# Antibody side chains at a strand-and-loop site on methionine sulfoxide reductase

This site asks one binder to handle two kinds of chemistry. Its strands expose aromatic and aliphatic side chains that favor burial, yet among and around them lie hydroxyls, charges and backbone groups that need polar partners once water is displaced. The target is peptide methionine sulfoxide reductase from Actinomycetes, and the binder is an antibody Fv. All structures and binding effects here are computed, and none has been tested experimentally.

Target sequence: MPDEVDSAELAELLARVPDGWSRQSIDGSPWGVSRVEHVGGRSTTVTADELGGPGYLSANVWHTNEGLLLRPCEVPAEEVLRVLRALPPAGLTAADVRPE

Starting Fv: VH: QVQLVQSGAEVKKPGASVKVSCKAFGYTFTDSDIHWVRQAPGQGLEWVGWIEPGLDITNYAQKFQGRVTMTRDTSISTAYMELSRLRSDDTAVYYCARLSNAYLGLGIWGQGTMVTVSS VL: DIQMTQSPSSVSASVGDRVTIACRASESVIGFLNWYQQRPGKAPQLLIYAARRLQSGVPSRFSGSGSGTDFTLTINSLQPEDFATYYCQQLYSDSSTFGGGTKLEIK

This is the structural model for those sequences.
């Protein structure tokens, strides 16, 4: 199953995207990144729009009983994942409470 | 080639139901939402709802809640829209359209199905 | 529902003119705004997605701009085939809505 991503990894990557629109630095370039929840949180829409450049992509992430599903169409899943991996880790990071 | 092919024109009496089909070709049917949009003669576009055919999740415009049902048969890559308790102002061309997740737009449209409701 | 208001409702213009069509949302749709062209008797066709990006195969004389609530479609150097009705659509909320349309008539 090439291009599939583990649900735990996808959840971590998705958590990097702040709700609503935000300006992000991806590969040294400015991007407008957005996150919008639909259907009571059953679907998360993510967009990335390169400011001043040609880059654009979007994807839906569905919450299912079997985990998170990334649904890119016409854009390779690896491009979506590459953009997400370039974002800084979410505020729920290694600073969280974890007993030593 | 990617395309959506819809069922033929329907003539119905008030109070009846109509079921329009939309068969998908050239892509994996369960990868994209199918939207339904209607257009009364001489009028603008009106969004009816969508179905995510892989998960069988639907979302309907408030105006159509309780009268519309969207379904699909994944074995034949076909989406359906059923509208019940028809009235004359339901006379319209009904389109199905495929959502592109890449850019969140309705990039592929069916040819439309004319539904005429006359007393 | 988010109301989408298009203006003008119709416009007459000559070949070679620049035409501008406005779309206003009743609340922010960020950049989840699409433009469609519909020629008489045909299904709509996507022109612009994400407010400003051209769909593949759309001539460069079409452009889109705006964000939030105010959006514009511009056609530079109008051609005879541009006679059509144009619609904006928001895909931000669960309940998508279209603008009322702008009919472009060629003088």
């Amino acid at each position: 199953m090439p291009d599939e991503v583990d649900s735990a990894e996808l959840a971590e990557l998705l958590a990097r995207v702040p709700d609503g629109w935000s300006r992000q630095s991806i590969d040294g370039s400015p991007w407008g990144v957005s996150r919008v929840e639909h259907v009571g949180g059953r679907s998360t829409t993510v967009t990335a729009d390169e400011l001043g450049g040609p880059g654009y992509l979007s994807a839906n992430v569905w919450h299912t009983n079997e985990g998170l599903l990334l649904r890119p169409c016409e854009v390779p899943a690896e491009e979506v994942l590459r953009v997400l991996r370039a974002l800084p880790p979410a505020g729920l990071t290694a600073a969280d409470v974890r007993p030593e | 080639q990617v395309q959506l092919v819809q069922s033929g024109a329907e003539v119905k009496k008030p109070g009846a139901s109509v079921k329009v089909s939309c068969k998908a070709f050239g892509y994996t049917f369960t990868d994209s939402d199918i939207h339904w949009v209607r257009q009364a003669p001489g009028q603008g576009l009106e969004w009816v709802g969508w179905i995510e055919p892989g998960l069988d999740i639907t979302n309907y415009a408030q105006k159509f809640q309780g009268r519309v049902t969207m379904t699909r048969d994944t074995s034949i890559s076909t989406a359906y829209m059923e509208l019940s308790r028809l009235r004359s102002d339901d006379t319209a061309v009904y389109y199905c359209a495929r959502l592109s997740n890449a850019y969140l737009g309705l990039g592929i449209w069916g040819q439309g199905t004319m539904v005429t409701v006359s007393s | 529902d988010i109301q989408m208001t298009q203006s003008p409702s119709s416009v007459s213009a000559s070949v070679g003119d620049r035409v501008t069509i406005a779309c206003r949302a009743s609340e922010s749709v960020i950049g989840f705004l699409n433009w469609y062209q519909q020629r008489p008797g045909k299904a709509p066709q996507l022109l612009i997605y994400a407010a400003r990006r051209l769909q593949s195969g759309v001539p460069s004389r079409f452009s889109g701009s705006g964000s939030g609530t105010d959006f514009t479609l511009t056609i530079n150097s109008l051609q005879p085939e541009d006679f059509a009705t144009y619609y904006c659509q928001q895909l931000y909320s669960d309940s998508s809505t279209f603008g009322g349309g702008t009919k472009l008539e060629i003088k």

Binder residues carry H: or L: for the heavy or light chain, and target residues have no prefix. Numbering is sequential along each chain. Each mutant is built on and compared with the incumbent, the best design so far.

## Phenylalanine in place of H:Leu55 and L:Tyr92, serine in place of L:Arg53

In CDR-H2, H:Leu55 rests against Trp62 and Thr64. In CDR-L3, L:Tyr92 touches Val36 and hydrogen-bonds through its backbone to His38. L:Arg53, in CDR-L2, forms a salt bridge with Asp49, lies against Tyr56 and bonds to the backbone of Glu50, Gly53, Pro54 and Gly55.

The predicted effect is strongly negative, and the starting design remains the incumbent. The mutant cannot be placed reliably on the target. Losing the arginine's network is a plausible cause, but the three replacements cannot be separated.

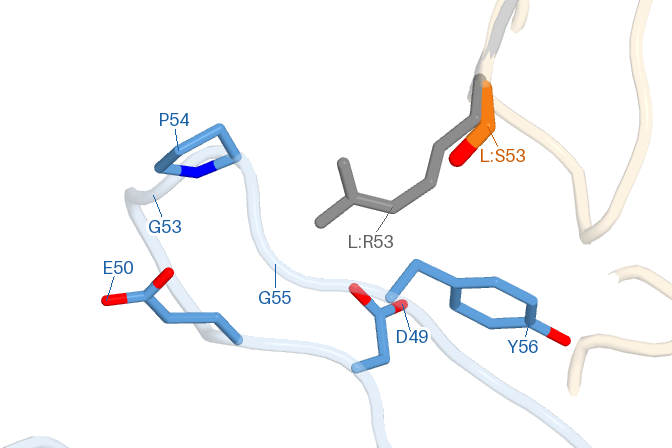
Serine (orange) in place of L:Arg53 (gray), overlaid on the incumbent's pose, with target Asp49, Glu50 and Gly53 through Tyr56 in blue. Each close-up shows one of several predicted models, with close polar atoms joined by dashes; some don't hold up in repeat predictions, and the text doesn't count them.

## Tyrosine in place of H:Gly54

This CDR-H2 glycine has no lasting contact with the target. The mutant comes out ahead in the prediction and becomes the incumbent. The new ring lies against Leu69 and Arg71, probably burying surface that glycine leaves exposed.

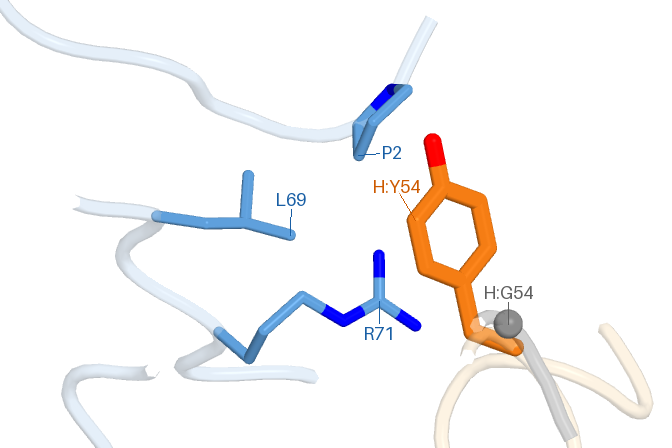
Tyrosine in place of H:Gly54, with target Leu69 and Arg71.

## Phenylalanine in place of H:Leu99, serine in place of H:Asn101, tyrosine in place of H:Leu104

All three sit in CDR-H3. H:Leu99 makes no consistent contact, H:Leu104 touches Ser58, and H:Asn101 meets Cys73 while hydrogen-bonding with Ser58 and the Arg71 backbone.

Together the replacements are predicted to improve binding, and all are carried forward. H:Phe99 still lacks a regular partner. H:Ser101 bonds through its backbone to both the backbone and side chain of Ser58, and also bonds to the Pro72 backbone. H:Tyr104 spreads across Thr45, Tyr56 and Ser58. Backbone pairing or wider coverage could explain the gain, though no single replacement can claim it.

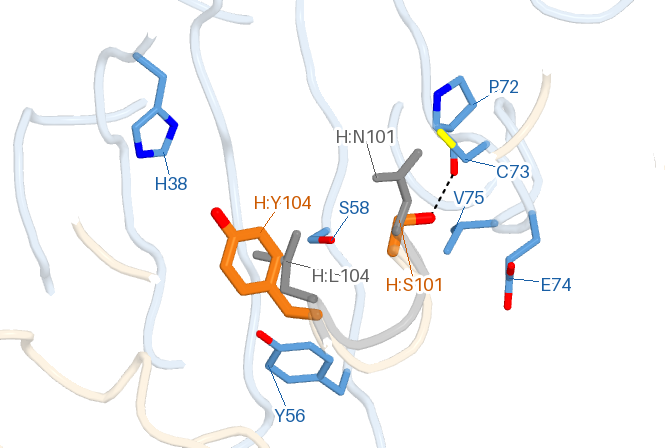
Serine in place of H:Asn101 and tyrosine in place of H:Leu104, with target Tyr56, Ser58, Pro72 and Cys73.

## Leucine in place of H:Ser101

The serine hydrogen-bonds to Ser58 and the Pro72 backbone. Predicted binding is about unchanged, so the incumbent stays. Leucine keeps the Ser58 bonds and trades the Pro72 bond for packing against Ser58, Ala59, Asn60 and Pro72, while H:Tyr104 loses touch with Ser58. The main chain seems to do much of this position's work.

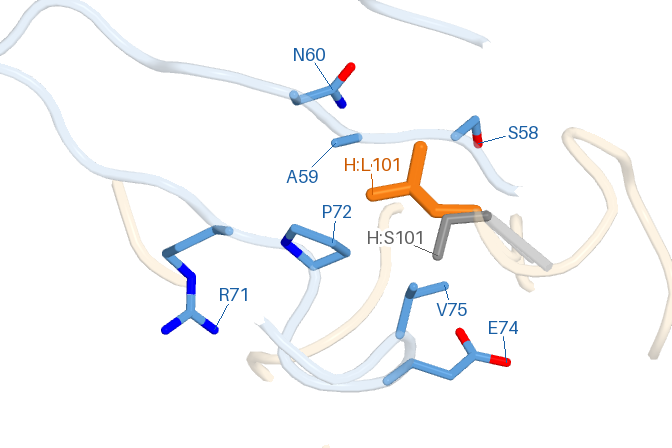
Leucine in place of H:Ser101, with target Ser58, Ala59, Asn60 and Pro72.

## Phenylalanine in place of L:Asp94

This CDR-L3 aspartate touches His38 and hydrogen-bonds to the Val39 backbone. By the model, the mutant is far less likely to bind, and it is dropped. The ring reaches His38, Val39, Ser43 and Trp62, but the Val39 bond disappears, along with the bond from L:Tyr92 to His38 and the contact of H:Trp50 with Val39. Added nonpolar contact apparently cannot repay those losses.

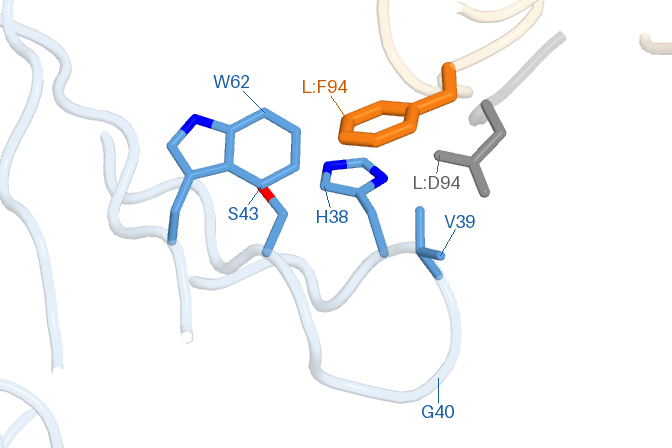
Phenylalanine in place of L:Asp94, with target His38, Val39, Ser43 and Trp62.

## Threonine in place of L:Tyr92

The tyrosine covers Val36, and its backbone bonds to His38. This mutant falls far behind in the prediction, so tyrosine is kept. No dependable bound arrangement emerges to explain why, although a short, branched side chain may neither cover Val36 nor support the same loop shape.

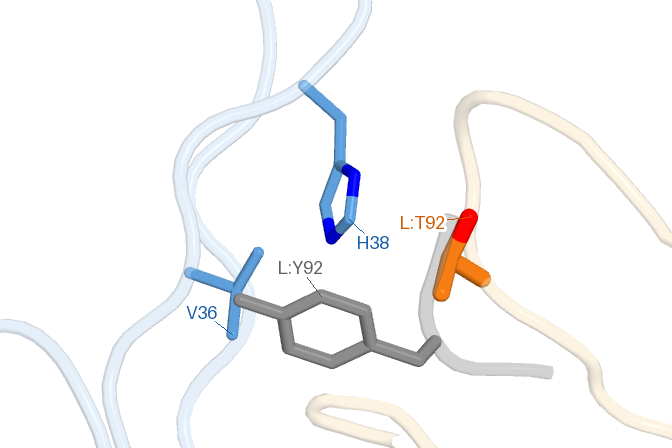
Threonine in place of L:Tyr92, with target Val36 and His38.

## Glutamine in place of H:Tyr104

The ring lies over Thr45, Tyr56 and Ser58. The predicted effect is neutral, leaving the incumbent in place. Glutamine keeps the Thr45 contact and hydrogen-bonds to Ser58 and Asn60. Nearby, H:Ser101 gives up its backbone pairing with Ser58 but gains Asn60 and Arg71, and L:Phe32 reaches Thr45. Polar bonds and these adjustments appear to offset the missing ring.

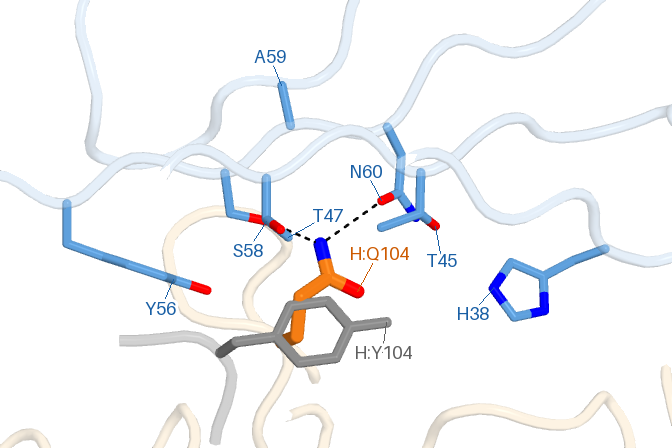
Glutamine in place of H:Tyr104, with target Thr45, Tyr56, Ser58 and Asn60.

## Leucine in place of L:Arg53

The arginine pairs with Asp49, leans on Tyr56 and bonds to the target backbone between them. Leucine is predicted to impair binding severely and is not adopted. The model finds no trustworthy placement for the mutant. Like serine earlier, leucine lacks the charge and array of hydrogen-bond donors that this acidic, carbonyl-lined turn probably requires.

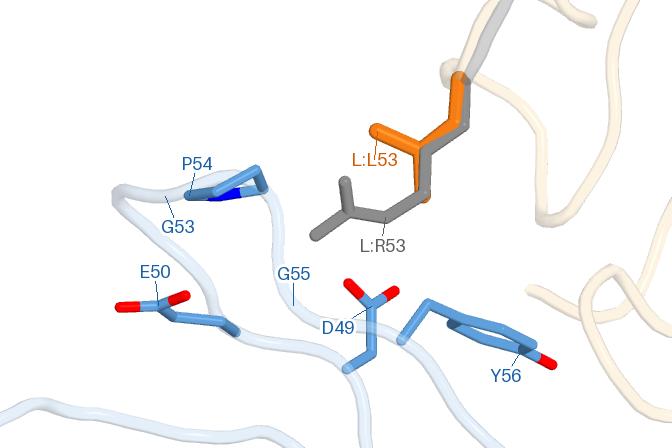
Leucine in place of L:Arg53, overlaid on the incumbent's pose, with target Asp49, Glu50 and Gly53 through Tyr56.

## Tyrosine in place of H:Ile57, lysine in place of H:Arg98, threonine in place of H:Ser101

H:Ile57 in CDR-H2 touches Trp62. In CDR-H3, H:Arg98 forms a salt bridge with Glu74, and H:Ser101 bonds to Ser58 and Pro72.

The mutant comes out roughly level in the prediction, and none of its replacements is retained. Tyrosine contacts Arg42 and Trp62 and bonds to the His63 backbone. Lysine preserves the salt bridge, and threonine keeps serine's bonds while adding packing. The main interactions survive, which may explain the tie, but the extra contacts bring no evident net benefit.

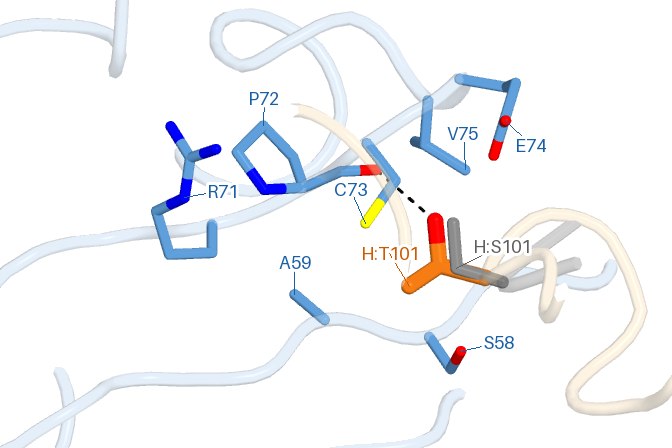
Threonine in place of H:Ser101, with target Ser58, Pro72 and Cys73.

## Glutamate in place of H:Tyr54

The tyrosine sits against Leu69 and Arg71. Here the predicted effect is strongly negative, and the incumbent stands. Glutamate gains a salt bridge to Arg71 but leaves Leu69, while H:Asp31 loses its own bridge to Arg71 and H:Tyr104 loses Tyr56. The new acid probably just displaces an existing partner, at the cost of nonpolar burial.

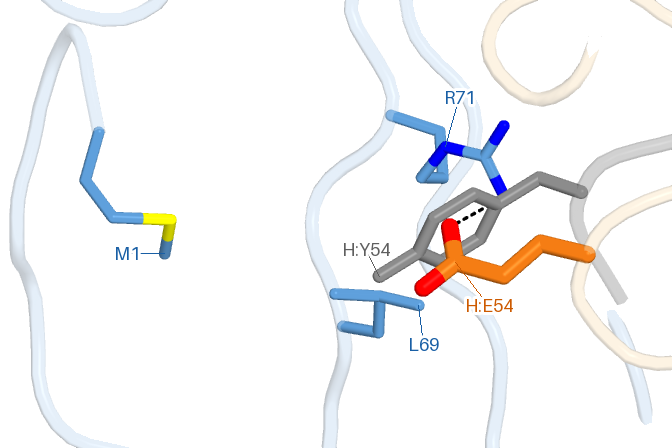
Glutamate in place of H:Tyr54, with target Met1, Leu69 and Arg71.

## Serine in place of H:Tyr104

The incumbent's ring spans Thr45, Tyr56 and Ser58. By the model, the mutant is about as likely to bind, and tyrosine stays. Serine still touches Tyr56 and hydrogen-bonds to it and to Ser58, while H:Ser101 adds a bond to the Ser58 backbone. As with glutamine, polar bonding seems to substitute for bulk.

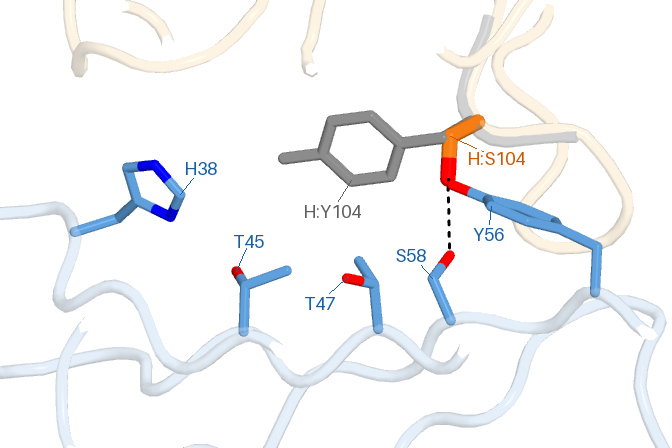
Serine in place of H:Tyr104, with target Thr45, Tyr56 and Ser58.

## Valine in place of H:Tyr104

The same ring, covering Thr45, Tyr56 and Ser58, gives way to a branched aliphatic group. The mutant comes out behind in the prediction and is set aside. Valine only grazes Thr47, Tyr56 and Ser58. H:Ser101 loses its backbone pairing with Ser58, and His38 bonds to L:Asp94 instead of L:Tyr92. The likely difficulty is that valine supplies neither broad coverage nor side-chain hydrogen bonds.

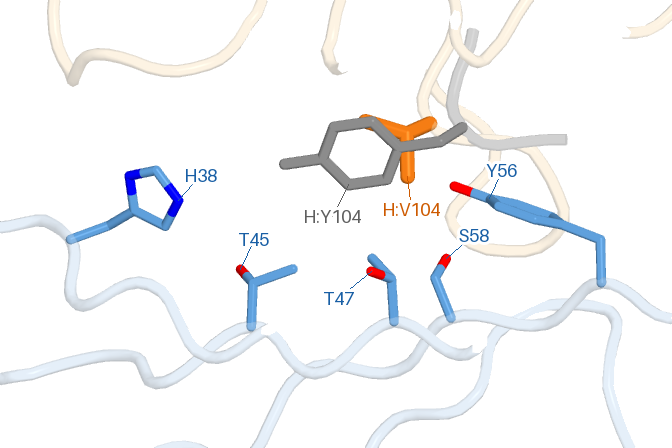
Valine in place of H:Tyr104, with target Thr47, Tyr56 and Ser58.

## Glycine in place of H:Ser32

This CDR-H1 serine makes only glancing contact with Glu74. The predicted effect is positive, and the mutant becomes the incumbent. Glycine merely brushes Cys73, so its contacts do not explain the gain. Extra room or backbone freedom might help the neighboring loops settle.

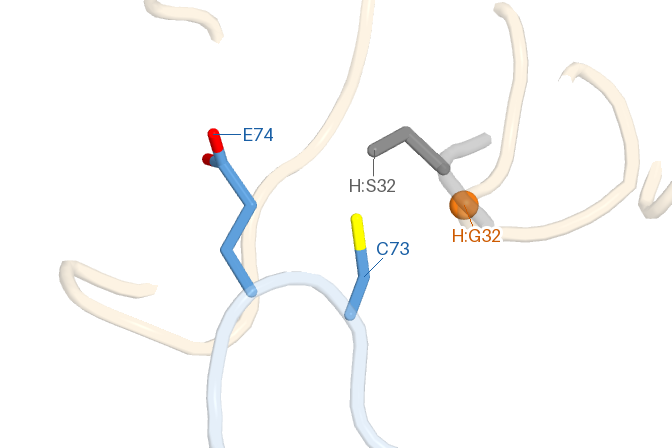
Glycine in place of H:Ser32, with target Cys73 and Glu74.

## Glutamate in place of H:Tyr54, alongside H:Gly32

In the new incumbent, the tyrosine still contacts Leu69 and Arg71. Glutamate is again predicted to impair binding, plainly though less severely, and is discarded. It touches Arg71 without a salt bridge and misses Leu69. Both backgrounds thus suggest that the ring's packing matters.

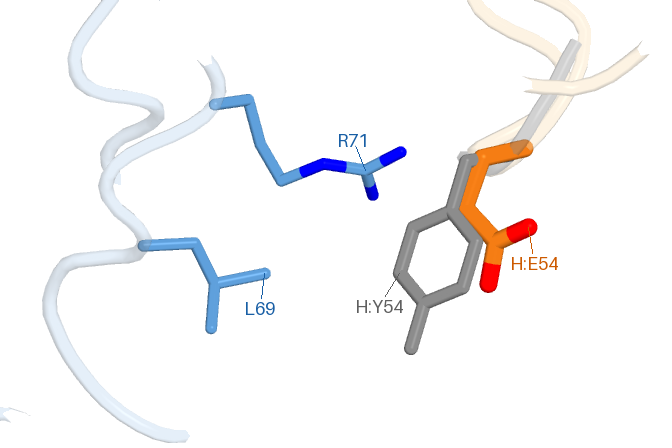
Glutamate in place of H:Tyr54, with target Leu69 and Arg71.

## Tryptophan in place of H:Phe99

The phenylalanine now just reaches Cys73. Predicted binding hardly moves, and the incumbent is retained. Tryptophan rests against Asn60 and Cys73, and H:Ser100 gains a bond to the Cys73 backbone. The contacts do not reveal why these additions bring no advantage.

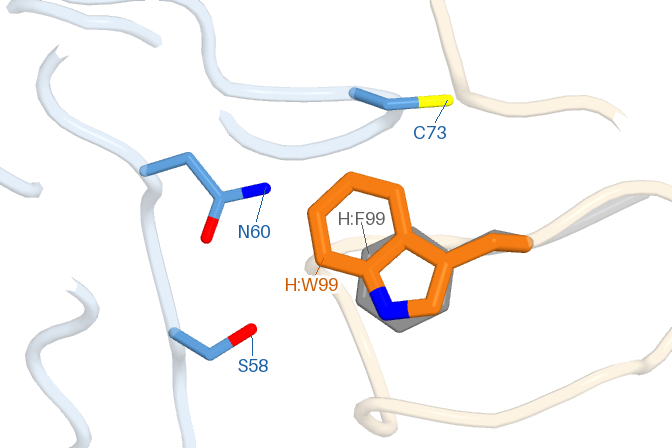
Tryptophan in place of H:Phe99, with target Ser58, Asn60 and Cys73.

## The design with H:Gly32, H:Tyr54, H:Phe99, H:Ser101 and H:Tyr104

The best design overall carries these five heavy-chain replacements and the original light chain. It comes out far ahead of the start in the prediction, with a confidently modeled interface.

Final Fv: VH: QVQLVQSGAEVKKPGASVKVSCKAFGYTFTDGDIHWVRQAPGQGLEWVGWIEPYLDITNYAQKFQGRVTMTRDTSISTAYMELSRLRSDDTAVYYCARFSSAYYGLGIWGQGTMVTVSS VL: DIQMTQSPSSVSASVGDRVTIACRASESVIGFLNWYQQRPGKAPQLLIYAARRLQSGVPSRFSGSGSGTDFTLTINSLQPEDFATYYCQQLYSDSSTFGGGTKLEIK

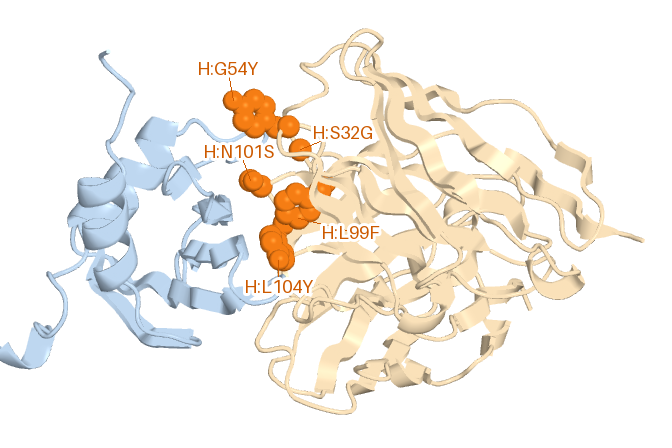
The whole final complex, with the target pale blue, the binder pale orange and side chains that differ from the start as orange spheres.

## What the predictions favor at this site

On the light chain, the predictions favor arginine at L:53 for Asp49 and the adjoining turn, tyrosine at L:92 over Val36, and aspartate at L:94 for the Val39 backbone. On the heavy chain, they favor an aromatic ring at H:54 against Leu69 and Arg71, and glycine at H:32. Nonpolar cover of Trp62 and a positive charge at H:98 facing Glu74 persist, though neither is tested alone.

CDR-H3 allows more choice. H:99 accepts phenylalanine or tryptophan, H:101 tolerates several side chains while its backbone engages Ser58, and H:104 suits either tyrosine or a smaller hydrogen-bonding residue. The predictions argue against valine at H:104, glutamate at H:54, and trading the light chain's polar anchors for hydrophobic side chains, even ones that touch more of the target.